# Changing a nanobody against kinesin light chain

The target is kinesin light chain from Bdelloidea: MSGEDKDEAEGVVCRSIINYEKALTVQKEQLPSDHPDIARTLFNMGHCYVALTNYDQGLKLMTEALEICRKSLPSNHSDLALTYSSLGSLYVILKQNELALEYFVKASEIHYAAGKPDKRDLWITETSIRRTFS

The starting nanobody, numbered sequentially like the target, is: EVQLLESGGGLVQPGGSLRLSCAASGRTGLTPYLAWFRQAPGKERELVSEIDINDSTDYADSVKGRFTISRDNSKNTLYLQMNSLKPEDTAVYYCNAAVYEDFRIKDYWGQGTLVTVSS

All structures and binding effects are computed rather than measured, and may be mistaken.

## T57->D

In the T57->D mutant, the binder's predicted hold on the target is essentially unchanged. Neither side chain makes a lasting target contact from this CDR2 position. The starting design remains the baseline, the best design so far, on which each new mutant is built.

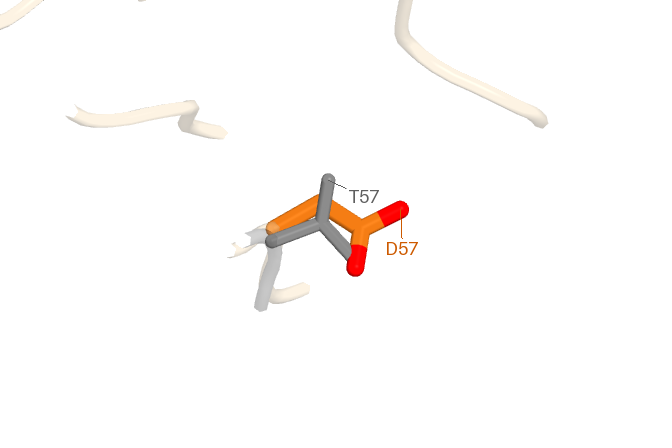
T57->D, with the old side chain gray and the new orange; target residues, blue in other close-ups, are too distant to appear. The close-ups each come from a single predicted structure, whose polar contacts are dashed; some don't hold up in repeat predictions, and the text doesn't count them.

## D107->S

D107->S on the binder brings predicted binding down from the baseline. In CDR3, D107 forms a salt bridge with target R120, which the short, neutral serine only grazes. The bridge from binder E50 to target R131 also disappears. Lost charge pairing is the likely cost, and D107 stays.

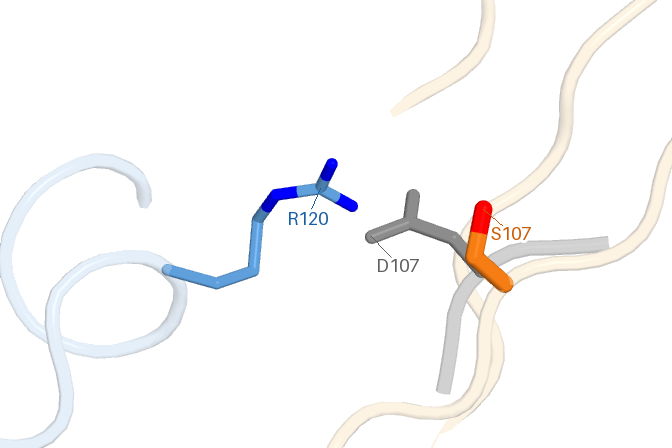
D107->S beside target R120.

## S56->K

With S56->K, modelled binding improves over the baseline. Both residues rest against target R131 from CDR2, but K56 adds a hydrogen bond to it through its own backbone. The benefit may therefore come from how the loop sits rather than from the new charge. Although binder R27 loses its hydrogen bond to target Y20, K56 joins the baseline.

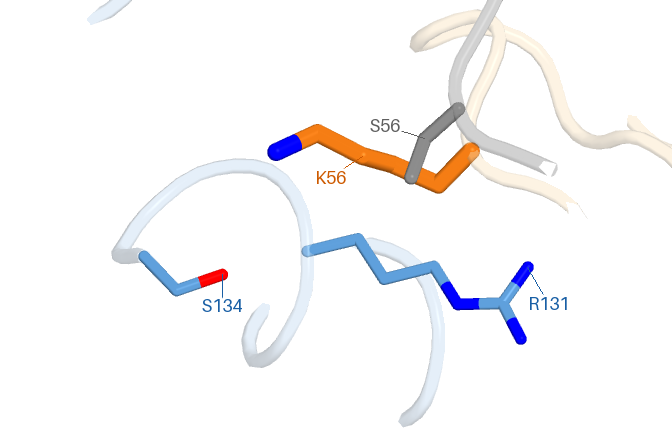
S56->K beside target R131 and S134.

## K56->D

K56->D within CDR2 is predicted to disfavor binding. An acid near an arginine looks attractive, yet D56 gives up the packing and backbone hydrogen bond with target R131, and only brushes that residue and target S134. Opposite charges probably help only when geometry lets them meet. K56 stays.

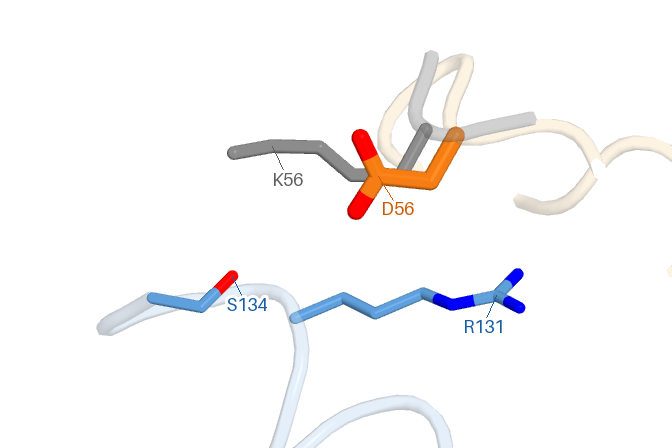
K56->D beside target R131 and S134.

## E50->D + D52->F + F103->L

Judged against the baseline, E50->D + D52->F + F103->L confers improved predicted binding. In CDR2, the shorter D50 keeps the salt bridge to target R131, while F52 gives up its predecessor's bridge and lies against target S128 and R131. In CDR3, L103 still meets target R40, F43 and D79, but here loses target A39 and C69.

Elsewhere, binder N54 moves its hydrogen bond from target T132 to the R131 backbone, binder N96 gains one to target R120, and binder K75 reaches target M1. An aromatic ring can pack well along arginine, which may help, but no single change can be credited. All three carry forward.

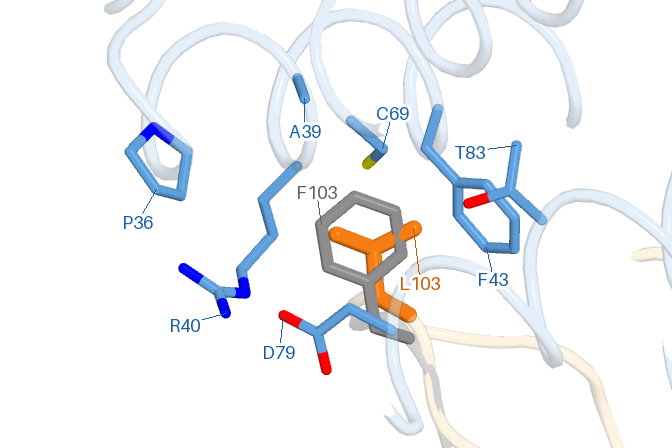
F103->L among target residues including A39, R40, F43, C69 and D79.

## R27->F + T28->A + E101->I

As for R27->F + T28->A + E101->I, the binder is predicted to end up binding far worse. In CDR1, R27 skims target V12, V13, S16, Y20 and C48, whereas F27 finds no stable partner. A28 keeps a faint contact with target A51 but not H47. In CDR3, position 101 touches target F43 and N44 lightly either way.

The effects spread. Binder P32 loses its packing with target I124, and binder K56 its backbone hydrogen bond to target R131. Binder Y100 exchanges packing for a backbone hydrogen bond at target H47, while binder F52 and D58 gain contacts with target V92 and R131, respectively. The faint local contacts hardly explain so large a drop, and the baseline stands.

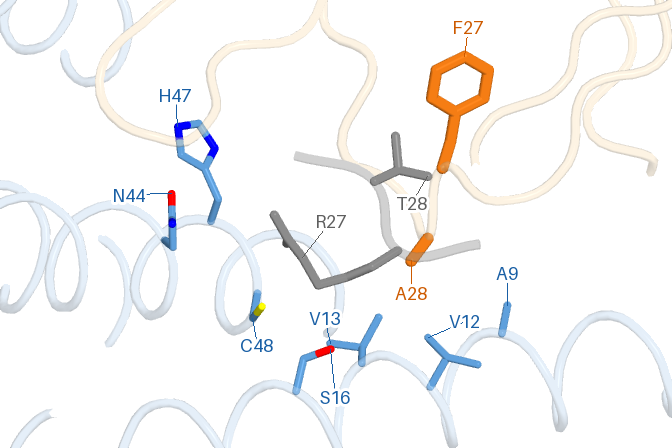
R27->F and T28->A near target residues including V12, V13, S16, H47 and C48.

## Y33->F

In the Y33->F mutant, the binder's computed hold on the target is stronger. Y33, in CDR1, lies against target R120, W123 and I124. Without the hydroxyl, the ring leaves R120, keeps W123 and I124, and reaches target T127 and R131, suggesting that a nonpolar ring fits this helix face better.

Binder F52 also gains target V92, and a backbone hydrogen bond from binder S74 to target M1 replaces the contact from binder K75. F33 enters the baseline.

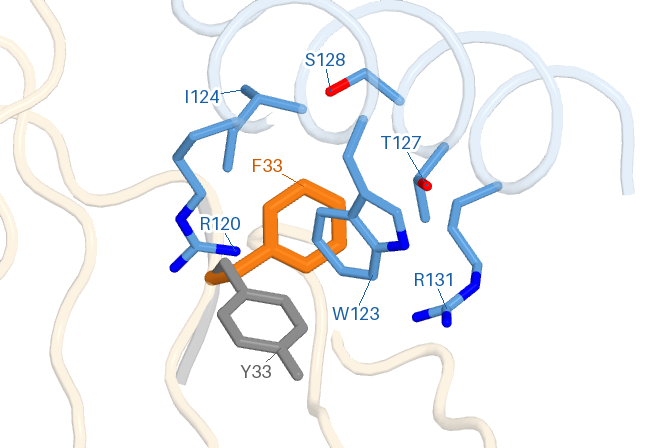
Y33->F with target R120, W123, I124, T127, S128 and R131.

## N96->D

N96->D on the binder leaves predicted binding roughly flat against the baseline. This CDR3 residue turns its hydrogen bond with target R120 into a salt bridge, while binder S74 loses its bond to target M1. Binder D107 already pairs with R120, so another acid may add little. N96 stays.

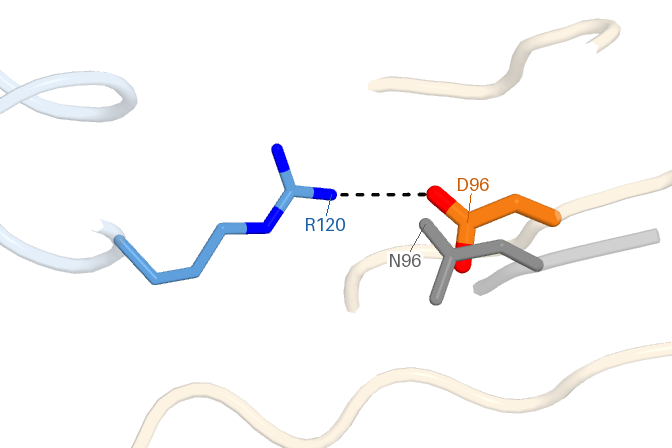
N96->D beside target R120.

## Y100->L

With Y100->L, modelled binding deteriorates versus the baseline. Y100, in CDR3, nestles among target F43, H47, S85 and S86 and hydrogen-bonds to both the side chain and backbone of S85. Leucine retains only the S86 packing and adds a backbone hydrogen bond to H47. Binder F33 also loses target R131. The site appears to need tyrosine's broad ring, its hydroxyl, or both, and Y100 stays.

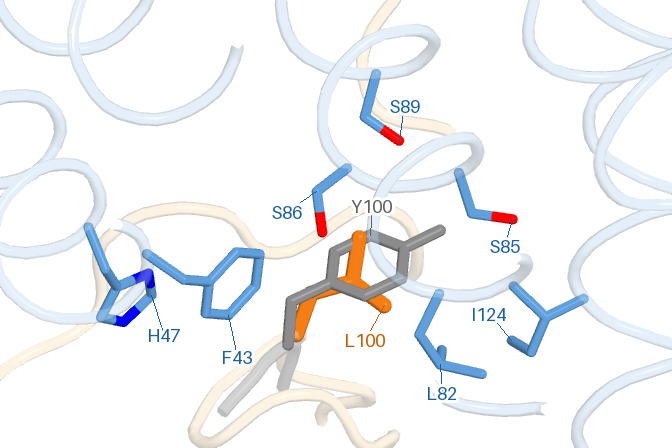
Y100->L among target residues including F43, H47, S85 and S86.

## I53->V

I53->V within CDR2 has a roughly neutral influence on predicted binding. Valine is one carbon smaller but still covers target V92 and I93, so either branched side chain seems adequate for this hydrophobic patch. The baseline keeps I53.

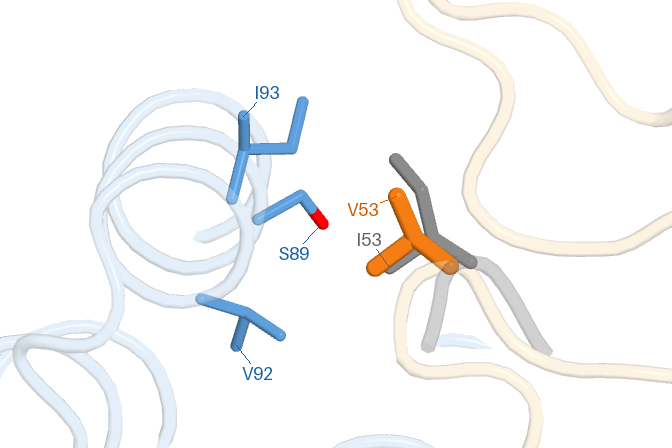
I53->V beside target S89, V92 and I93.

## I53->V + T57->D + N96->D

Judged against the baseline, I53->V + T57->D + N96->D confers no appreciable change in computed binding. V53 preserves the contacts with target V92 and I93, and position 57 still only grazes target R131. D96 again replaces a hydrogen bond to target R120 with a salt bridge. Changes that are neutral separately remain neutral together here, and none is kept.

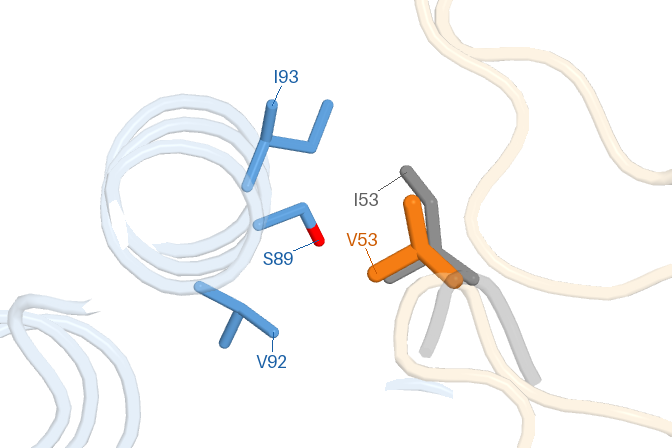
I53->V in the combined mutant, with target S89, V92 and I93.

## T57->D

As for T57->D on the current baseline, the binder is expected to bind about as well as before. Position 57 now lies at the edge of target R131, but aspartate forms no salt bridge and touches it as lightly as threonine does. T57 stays.

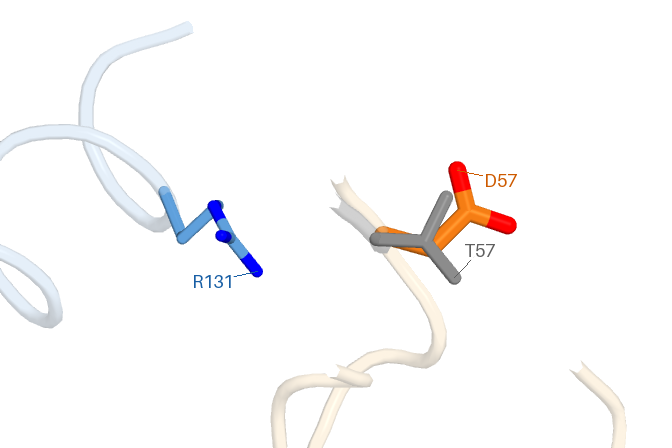
T57->D beside target R131.

## F52->L + N54->H + K56->R

In the F52->L + N54->H + K56->R mutant, the binder's predicted hold is far weaker. All three sit in CDR2. L52 keeps target R131 but trades V92 and S128 for T127. H54 touches target V92 and T132 without asparagine's hydrogen bond to the R131 backbone. R56 still lies along R131 and bonds to its backbone, but lacks the hydrogen bonds K56 makes to target R131 and S134.

Binder F33 also slips from target T127 and R131 toward R120. A disrupted network around R131 is a plausible cause, though the changes cannot be judged separately. None carries forward.

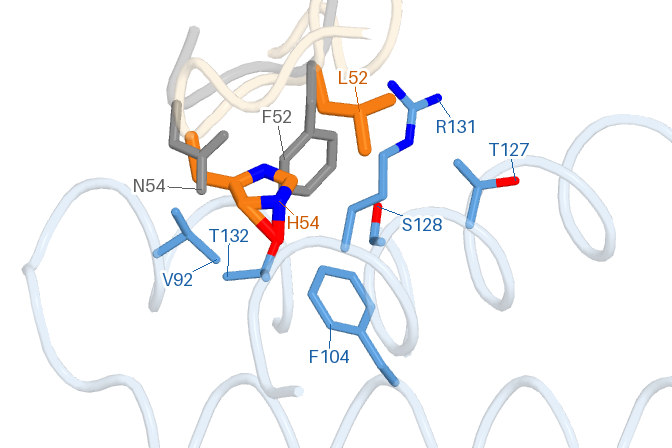
F52->L and N54->H among target residues including V92, T127, S128, R131 and T132.

## N54->D

N54->D on the binder keeps modelled binding about level with the baseline. Aspartate still rests on target V92 but loses the hydrogen bond to the target R131 backbone, while binder D107 gains packing against target R120. That hydrogen bond alone thus seems dispensable. N54 stays.

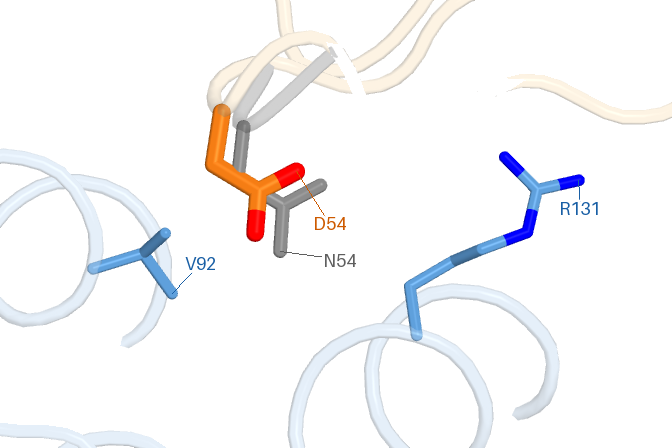
N54->D beside target V92 and R131.

## A98->E

With A98->E, predicted binding falls below the baseline. The small CDR3 alanine scarcely reaches target R120 and I124. Glutamate bridges to R120 and presses against I124, but binder N96 and S74 lose their hydrogen bonds to target R120 and M1, respectively. Crowding, or the cost of stripping water from a charge, may outweigh the new bridge. A98 stays.

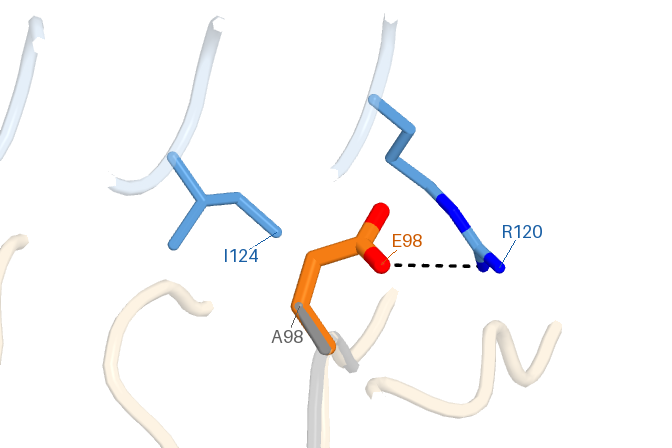
A98->E beside target R120 and I124.

## The resulting design

The best design is the Y33->F mutant, which carries Y33->F + E50->D + D52->F + S56->K + F103->L. It is predicted to bind far better than the start, with a confidently modelled interface.

Its sequence is: EVQLLESGGGLVQPGGSLRLSCAASGRTGLTPFLAWFRQAPGKERELVSDIFINDKTDYADSVKGRFTISRDNSKNTLYLQMNSLKPEDTAVYYCNAAVYEDLRIKDYWGQGTLVTVSS

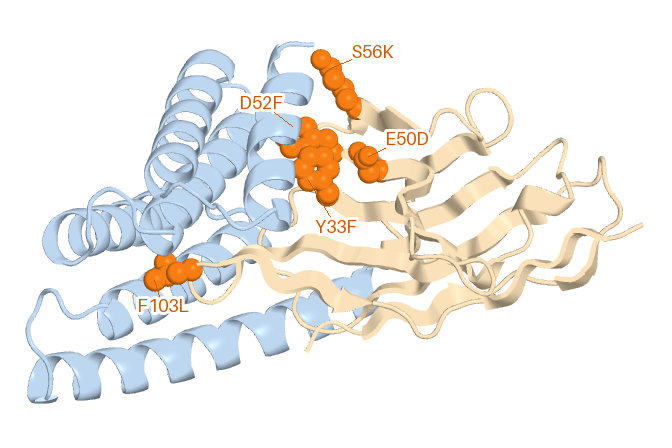
The final complex, with the target pale blue, the binder pale orange and the changed side chains as orange spheres.

## What this target wants

Around target R131, the predictions favor phenylalanine at binder position 33 and lysine at 56, alongside an acid at 50 and a ring at 52, though the last two are never tested alone. In CDR3, they favor tyrosine at 100 against target F43 and S85, and an acid at 107 for target R120. Hydrophobic side chains complete the interface: isoleucine or valine at 53 covers target V92 and I93, and leucine at 103 meets target R40 and F43.

They argue against aspartate at binder position 56, glutamate at 98, leucine at 100 and serine at 107, and strongly against the combined changes tried at 27, 28 and 101 or at 52, 54 and 56. Extra acids at 54, 57 or 96 bring no predicted gain, so a nearby target arginine is not reason enough to add a negative charge.